Student: What is the starting design, and how does it sit on the target?

The target is a DUF3828 domain-containing protein from Ornithobacterium rhinotracheale: MIKKLSFVLFSCLIFGQQSQNLEEKFIKEFYVSYMNDDKIDLSNYMSRSLINKINQAQKTLDFSYITRSQDITNDMLKSIEVKKLSNKWYQVNYYSIFNKDTTFFKIPLKISKGNHLKIVDIAAPKKLSNKK

The binder is an antibody Fv: VH: EVQLQESGPSLVKPSQTLSLTCSVTGDSVKRYFWSWIRKFPGNKLEYMGYISDNGYTIYHPSLKSRISITRDTSKNQHYLQLSSVTTEDTATYYCANRSGYYWGEGTLVTVSA VL: DIVLTQSPATLSVTPGDSVSLSCRASQSVSTDLHWYQQKSHESPRLLIKYATNLLSGIPSRFSGSGSGTDFTLSINSVETEDFGMYFCQQPKSASRTFGGGTKLEIK

Predicted complex (target, then binder):
Amino acid sequence: MIKKLSFVLFSCLIFGQQSQNLEEKFIKEFYVSYMNDDKIDLSNYMSRSLINKINQAQKTLDFSYITRSQDITNDMLKSIEVKKLSNKWYQVNYYSIFNKDTTFFKIPLKISKGNHLKIVDIAAPKKLSNKK
Amino acid sequence: EVQLQESGPSLVKPSQTLSLTCSVTGDSVKRYFWSWIRKFPGNKLEYMGYISDNGYTIYHPSLKSRISITRDTSKNQHYLQLSSVTTEDTATYYCANRSGYYWGEGTLVTVSA
Amino acid sequence: DIVLTQSPATLSVTPGDSVSLSCRASQSVSTDLHWYQQKSHESPRLLIKYATNLLSGIPSRFSGSGSGTDFTLSINSVETEDFGMYFCQQPKSASRTFGGGTKLEIK
């Protein structure tokens, strides 16, 4: 009386989770690296067109287009979660606590699977800075 | 290995603008966030601000009206400008990456009439 | 603004002693607190990020603890190379304030 179906189902669930986790892990590793690392090569993570979009938009922002924040806090680093929204679309979630106020960050982004995983879009911030 | 070196005048008169250069070797200036820190007489440190990998800046609030941090990727350098200096701006100035792994040797700047 | 108060101002010890350096914040910084070392005629050196995270290449005799407003840097069995200044720094606000420092000196 062997649960051959249960074993196969369990194996499929594990592979399913790892397959879905590859894109989520890639995105999380980028955000952790970008927030912590002082050696950044965006071309390893992003399309050229996205890098250009971000650089142009950054001219009018006084906070990071990528992180949505001026500062990096340990709360942000410890709370990074990535979830799948739809086909090729994901969302990075994290929060920061300052003076008992919690700010939540929800950042949609798009992945392309060509030869390597690449971030090909990151949603623009809802509110642009008045900085010229 | 990434190496940083500050350069600029060692003596500046009150009311002038202090201008310092940080030269980066061993990697591209575009790969890092770059900061300036100064050490006053008496061993007090002040974090002056930083510039991000794509050019936005964060400044100490007390300096915001007179500080500018910029970069030139073609020269692999980043810069500090501090306007309207007084004798209270006398300090050793360091450039560093924001994460604090790489530091320049520091350069003493004296503000004196 | 967030003020960081370090104590003691000076700590005189013999090599082999174990020591603790205090940093207190005027308001909570959660775990957003870094520790730097600066020896005579050298640039600052980052030891610990986010209260407890020892940087690669820093000897394991260094450790950090605390959260909120009270933080401690511990050195287990001080070595002669450890003498110098120690600064805490908060990266949570734009001022990114440093503490006034603790001088660790040989007795």
């Amino acid at each position: 009386m062997i649960k051959k179906l249960s074993f196969v189902l369990f194996s499929c669930l594990i592979f399913g989770q790892q397959s879905q986790n590859l894109e989520e892990k890639f995105i999380k590793e980028f955000y952790v690296s970008y927030m912590n690392d002082d050696k950044i090569d965006l071309s390893n993570y992003m399309s050229r067109s996205l890098i250009n979009k971000i650089n142009q938009a950054q001219k009018t922002l006084d906070f990071s287009y990528i992180t949505r924040s001026q500062d990096i806090t340990n709360d942000m680093l410890k709370s990074i979660e990535v979830k799948k929204l739809s086909n090729k679309w994901y969302q990075v979630n994290y929060y920061s606590i300052f003076n008992k106020d919690t700010t939540f960050f929800k950042i949609p982004l798009k992945i392309s699977k060509g030869n390597h995983l690449k971030i090909v879009d990151i949603a623009a911030p809802k509110k642009l800075s008045n900085k010229k | 290995e990434v190496q940083l070196q500050e350069s600029g005048p060692s003596l500046v008169k009150p009311s002038q603008t202090l201008s310092l250069t940080c030269s980066v070797t061993g990697d591209s200036v575009k790969r890092y966030f770059w900061s300036w820190i100064r050490k006053f007489p008496g061993n007090k440190l002040e974090y002056m601000g930083y510039i991000s990998d794509n050019g936005y800046t964060i400044y100490h609030p007390s300096l915001k009206s007179r500080i500018s941090i910029t970069r030139d990727t073609s020269k692999n350098q980043h810069y500090l400008q501090l306007s309207s200096v007084t004798t209270e701006d006398t300090a050793t100035y360091y450039c560093a990456n924001r994460s604090g792994y790489y530091w320049g040797e520091g350069t003493l700047v004296t503000v004196s009439a | 603004d967030i003020v960081l108060t370090q104590s003691p101002a000076t700590l005189s010890v013999t090599p082999g002693d174990s020591v603790s350096l205090s940093c207190r914040a005027s308001q909570s910084v959660s775990t957003d607190l870094h520790w730097y070392q600066q020896k005579s005629h050298e640039s600052p050196r980052l030891l610990i990020k986010y209260a407890t995270n020892l940087l690669s290449g820093i000897p394991s005799r260094f450790s950090g603890s605390g959260s909120g407003t009270d933080f401690t840097l511990s050195i287990n069995s001080v070595e002669t190379e450890d003498f110098g200044m120690y600064f805490c720094q908060q990266p949570k606000s734009a001022s990114r304030t440093f503490g006034g420092g603790t001088k660790l000196e040989i007795k």

Tutor: All structures and outcomes here are model predictions, not measurements. Binder residues carry HC or LC for heavy or light chain, numbered sequentially along each; unprefixed residues are the target's.

The heavy chain covers the stretch from Tyr34 to Asp41 and reaches Gln58, Phe63, Ser64 and Gln70. The light chain lies along Asp71 to Leu77 and touches Phe98. Salt bridges include HC Arg31 to Asp41 and LC Arg96 to Asp71.

Student: What is the net effect on binding of HC Tyr32Trp + HC Asn54Thr + LC Tyr50Gln?

Tutor: A large predicted loss. In the parent sequence, the best design so far, HC Tyr32 rests on Asp38 and Lys39, HC Asn54 on Gln58, and LC Tyr50 on Thr73, Asn74 and Leu77. The candidate cannot be placed reliably. Losing the broad LC Tyr50 ring may matter, but the substitutions are not separated.

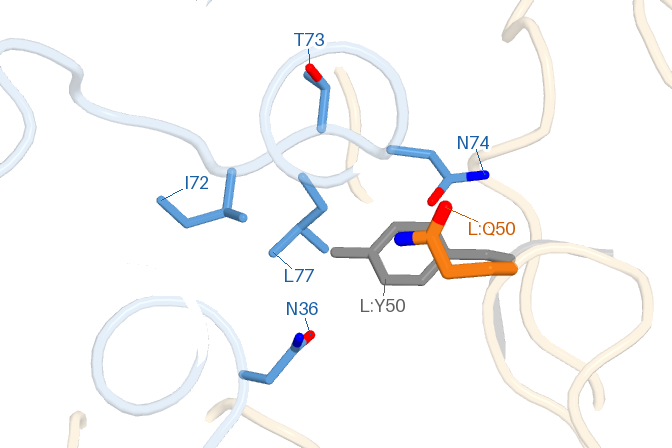
LC Tyr50Gln overlaid on the parent's pose near Thr73, Asn74 and Leu77, with the old side chain gray, the new orange and target residues blue. Here and below, any dashes link polar atoms that lie close in one sampled model; only those that persist from model to model count as bonds in the text.

Student: How does HC Tyr32Ile + HC Tyr102Arg + LC Pro91Gly alter recognition?

Tutor: Predicted recognition worsens, and the binder adopts another pose. HC Ile32 leaves Asp38 and Lys39 and only grazes Gln70 and Asp71. LC Gly91 loses proline's faint touch on Asp71 and Ile72, while HC 102 makes no lasting contact either way.

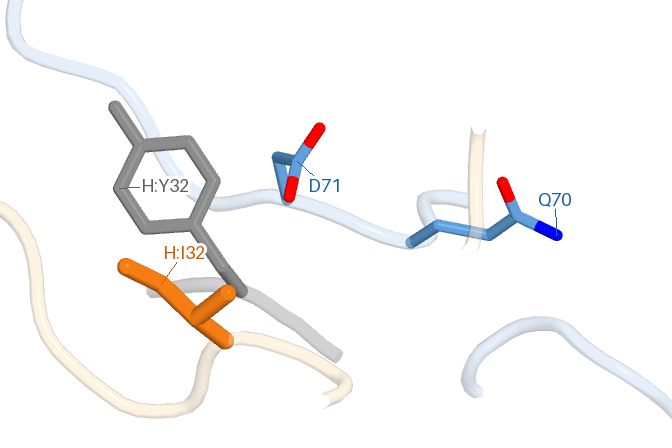
HC Tyr32Ile near Gln70 and Asp71, with the parent overlaid on the new pose.

Student: Is binding gained or reduced with HC Asp53Ile?

Tutor: Sharply reduced in the prediction, with no dependable pose. HC Asp53 packs against Tyr34 and hydrogen-bonds to it. Isoleucine's side chain cannot make that bond, which suggests this polar contact is an anchor.

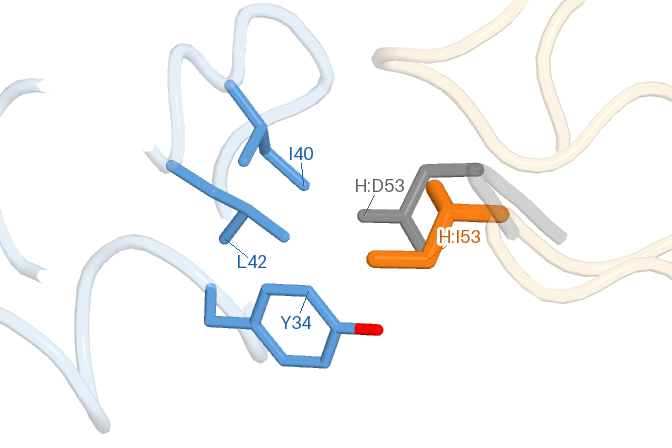
HC Asp53Ile overlaid on the parent's pose near Tyr34, Ile40 and Leu42.

Student: Tell me what HC Ile58Leu + LC Thr31Ser + LC Asp32Glu does to affinity.

Tutor: It lowers predicted affinity. LC Ser31 keeps the bond to Asn74. LC Glu32 adds a backbone bond to Asp75 but remains a negative charge beside it. HC Leu58 loosens the packing on Gln70, the pose shifts, and LC Gln27 loses its bond to Asn99.

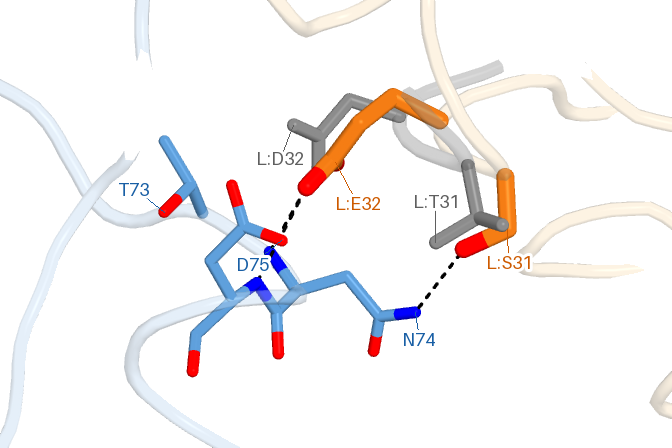
LC Asp32Glu and LC Thr31Ser near Thr73, Asn74 and Asp75.

Student: Does LC Ser93Gln improve affinity?

Tutor: No, predicted affinity drops. Serine brushes Asp71 and Phe98, whereas glutamine finds no stable partner. The pose shifts, breaking the links from HC Asp27 to Lys39 and LC Gln27 to Asn99, which may explain the cost.

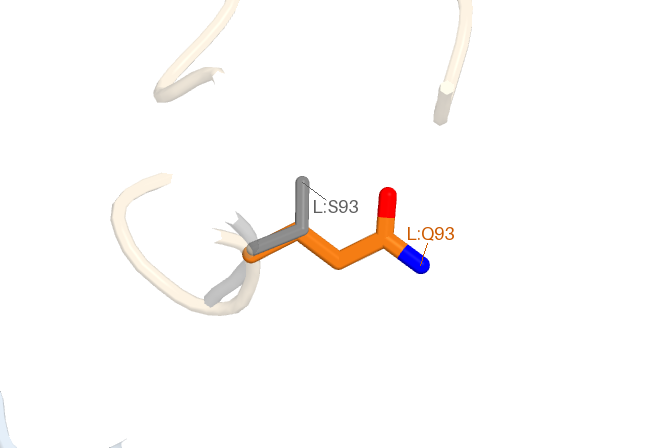
LC Ser93Gln, with the parent overlaid on the new pose and no target residue close enough to draw.

Student: Does HC Asn54Phe sacrifice binding strength?

Tutor: No, predicted strength improves. Asparagine reaches only Gln58, while phenylalanine also packs against Leu42, Ile51, Ile54 and Asn55. Covering this largely hydrophobic patch apparently outweighs the contacts lost from HC Arg31 to Lys39 and Ile40 and from HC Tyr56 to Gln58. This becomes the parent sequence.

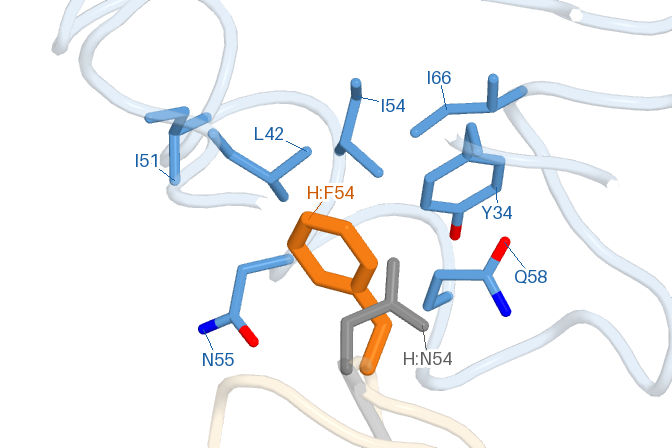
HC Asn54Phe among Leu42, Ile51, Ile54, Asn55 and Gln58.

Student: What is the net effect of HC Arg31Gln + HC Phe54Ser + HC Arg98Lys?

Tutor: A large loss in predicted binding. Neutral HC Gln31 gives up the salt bridge to Asp41, and small HC Ser54 retains only Gln58, vacating the hydrophobic patch. HC 98 makes only glancing contact before and after. The first two changes are the likelier causes.

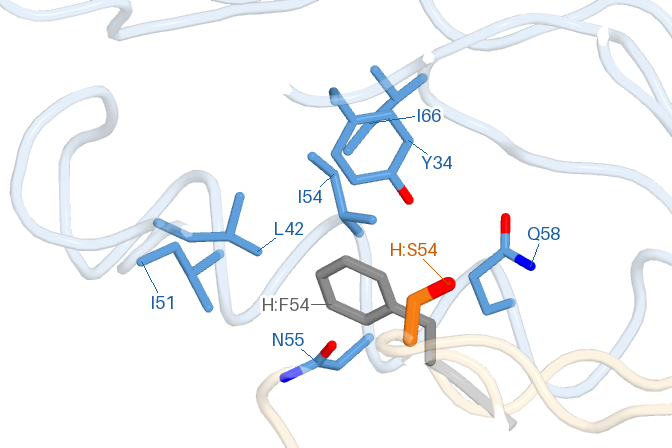
HC Phe54Ser near Leu42, Ile51, Ile54, Asn55 and Gln58.

Student: How does LC Thr31Tyr + LC Pro91Arg alter recognition?

Tutor: Predicted recognition worsens greatly, and no trustworthy pose emerges. LC Thr31 hydrogen-bonds to Asn74, and LC Pro91 skims Asp71 and Ile72. Both replacements are much larger, so either could crowd the interface.

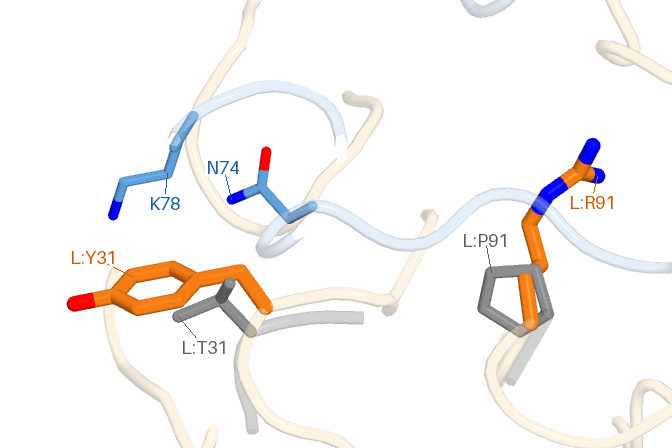
LC Thr31Tyr and LC Pro91Arg overlaid on the parent's pose, with Asn74 and Lys78.

Student: Is binding gained or reduced with HC Val29Ile + HC Tyr56Phe + HC Ile58Val?

Tutor: Neither; predicted binding is about the same, so the parent sequence stays. HC Phe56 covers Asp62, Phe63 and Ser64 as tyrosine does, suggesting the hydroxyl is dispensable. HC Val58 still meets Gln70, and HC 29 stays off the target. HC Asp27 loses its bridge to Lys39 without evident cost.

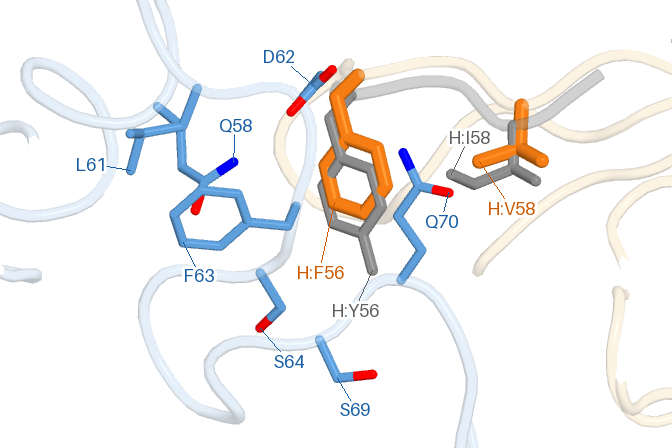
HC Tyr56Phe and HC Ile58Val near Asp62, Phe63, Ser64 and Gln70.

Student: Tell me what LC Lys92Val + LC Ser93Gln does to affinity.

Tutor: It raises predicted affinity. Valine surrenders lysine's bond to the Ile97 backbone and its packing on Phe98, and both new residues touch the target only lightly. The benefit seems indirect: LC Lys49 now bonds to Asn36, LC Tyr50 bonds to the Ile72 backbone, and LC Asp32 no longer sits close to the like-charged Asp75, although the Lys39 salt bridge goes. Both substitutions enter the parent sequence.

LC Ser93Gln alone is unfavorable on the starting design, so its effect may depend on its neighbor. Valine is not tested alone.

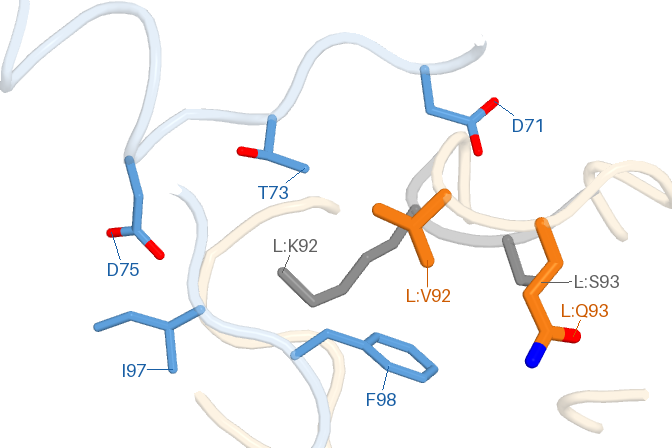
LC Lys92Val and LC Ser93Gln near Asp71, Thr73, Ile97 and Phe98.

Student: Does HC Lys30Thr + HC Tyr56Phe + LC Ser30Asn improve affinity?

Tutor: Yes, predicted affinity improves. LC Asn30 hydrogen-bonds to Asp75, which serine hardly reaches. HC Phe56 keeps its packing, and HC 30 has no lasting contact. HC Arg98 gains a bond to the Gln70 backbone, while HC Phe33 loosens from Tyr34 and HC Ser99 loses its bond to Asn36. A neutral donor plausibly suits Asp75, but the credit cannot be divided. All three join the parent sequence.

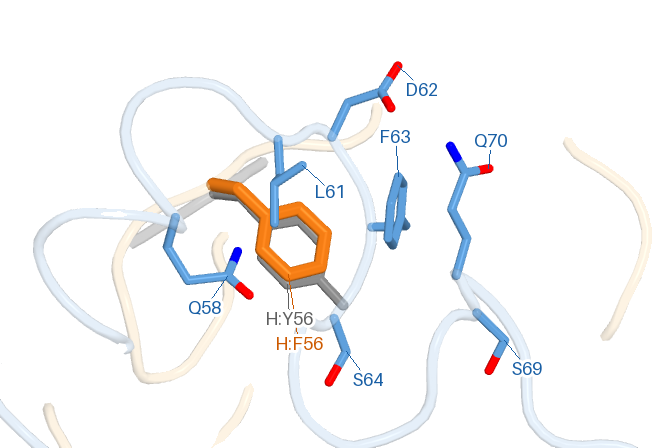
HC Tyr56Phe beside Asp62, Phe63 and Ser64.

Student: Does LC Ala94Ser sacrifice binding strength?

Tutor: No, predicted strength is essentially preserved. Neither small side chain engages the target, and the parent sequence keeps alanine.

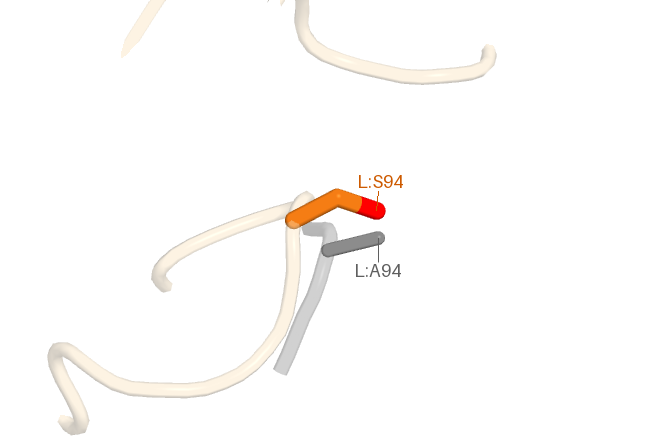
LC Ala94Ser, with no target residue close enough to draw.

Student: What is the net effect of HC Phe33Asp + HC Gly55Asn + LC Pro91Thr?

Tutor: A large predicted loss. HC Phe33 grazes Tyr34 and Asp37; aspartate makes a backbone bond to Asp37 but brings like charges together. HC 55 stays out of contact and LC 91 remains marginal. Despite new contacts elsewhere with Asp37 and Met35, HC Arg98 releases Gln70, and LC Tyr50 releases Ile72 and Thr73.

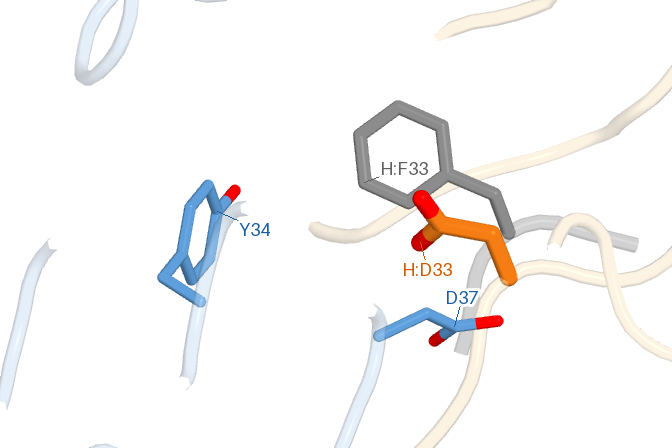
HC Phe33Asp near Tyr34 and Asp37.

Student: How does HC Val29Ile alter recognition?

Tutor: Predicted recognition is about unchanged. Neither residue holds a contact with the target, so valine stays.

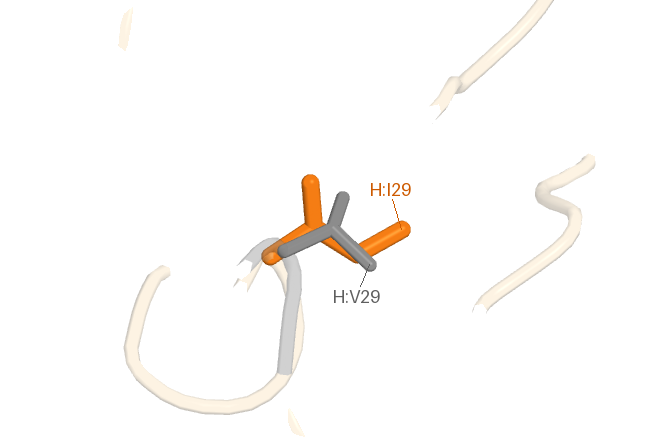
HC Val29Ile, with no target residue close enough to draw.

Student: Is binding gained or reduced with LC Pro91Thr?

Tutor: Greatly reduced in the prediction. Proline only brushes Asp71, and threonine makes no stable contact. HC Tyr50 gains a bond to Asp71, but the same Gln70, Ile72 and Thr73 contacts vanish as in the triple substitution containing it. Proline's rigid ring probably shapes the loop and thereby positions other residues.

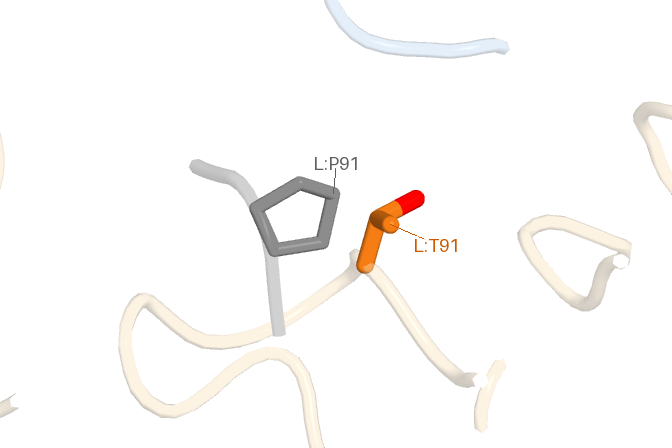
LC Pro91Thr, with no target residue close enough to draw.

Student: Tell me what LC Asn53Thr does to affinity.

Tutor: It leaves predicted affinity about level. Only a faint touch on Asn74 disappears, and the parent sequence keeps asparagine.

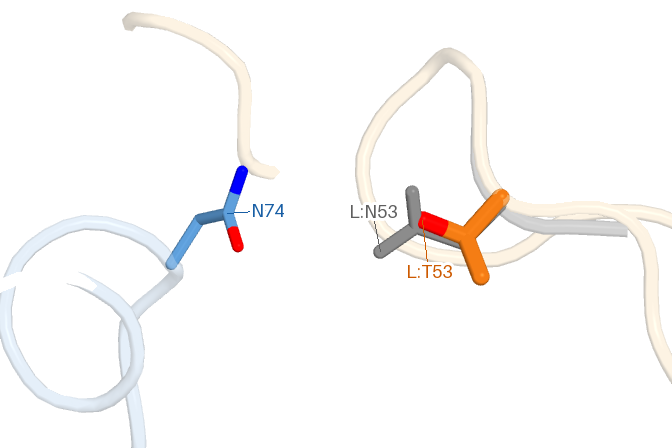
LC Asn53Thr near Asn74.

Student: Does LC Asp32Phe improve affinity?

Tutor: No, predicted affinity drops steeply, with no credible pose. LC Asp32 packs on Thr73 and bonds to the Asn74 backbone. A bulky ring cannot supply that bond and may not fit.

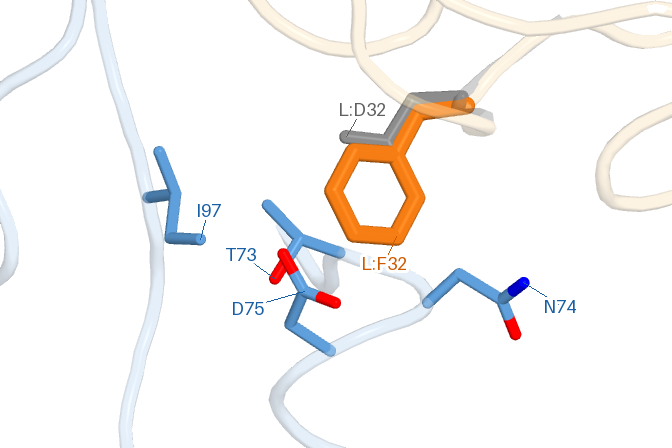
LC Asp32Phe overlaid on the parent's pose near Thr73, Asn74, Asp75 and Ile97.

Student: Which design is best overall?

Tutor: The one carrying HC Lys30Thr + HC Asn54Phe + HC Tyr56Phe + LC Ser30Asn + LC Lys92Val + LC Ser93Gln. Its interface is modelled confidently, and it is predicted to bind far better than the start.

Its sequence is: VH: EVQLQESGPSLVKPSQTLSLTCSVTGDSVTRYFWSWIRKFPGNKLEYMGYISDFGFTIYHPSLKSRISITRDTSKNQHYLQLSSVTTEDTATYYCANRSGYYWGEGTLVTVSA VL: DIVLTQSPATLSVTPGDSVSLSCRASQSVNTDLHWYQQKSHESPRLLIKYATNLLSGIPSRFSGSGSGTDFTLSINSVETEDFGMYFCQQPVQASRTFGGGTKLEIK

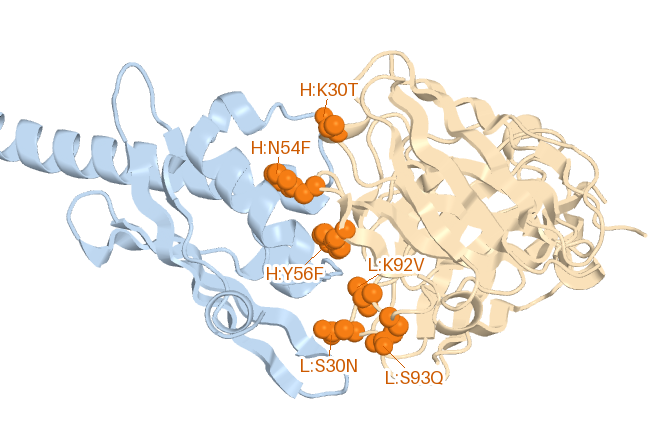
The whole final complex, target pale blue and binder pale orange, with side chains that differ from the start as orange spheres.

Student: What does this target want from a binder?

Tutor: The predictions favor a large hydrophobic ring at HC 54 against Leu42 and Ile54, beside HC Asp53 bonding to Tyr34. Either phenylalanine or tyrosine serves at HC 56 over Phe63. In the best model, arginines at HC 31, HC 98 and LC 96 pair with Asp41, Asp37 and Asp71.

Along Ile72 to Leu77, they favor the LC Tyr50 ring and compact polar residues: LC Asn30 for Asp75, and LC Thr31 and LC Asp32 for Asn74. LC Val92 and LC Gln93 are favored as a pair, near Thr73 and Phe98.

They argue against hydrophobic replacements for HC Asp53 or LC Asp32 and, less certainly, against a small residue at HC 54 or an acid facing Asp37. They also favor leaving LC Pro91 alone: it scarcely touches the target, yet every candidate replacing it fares worse.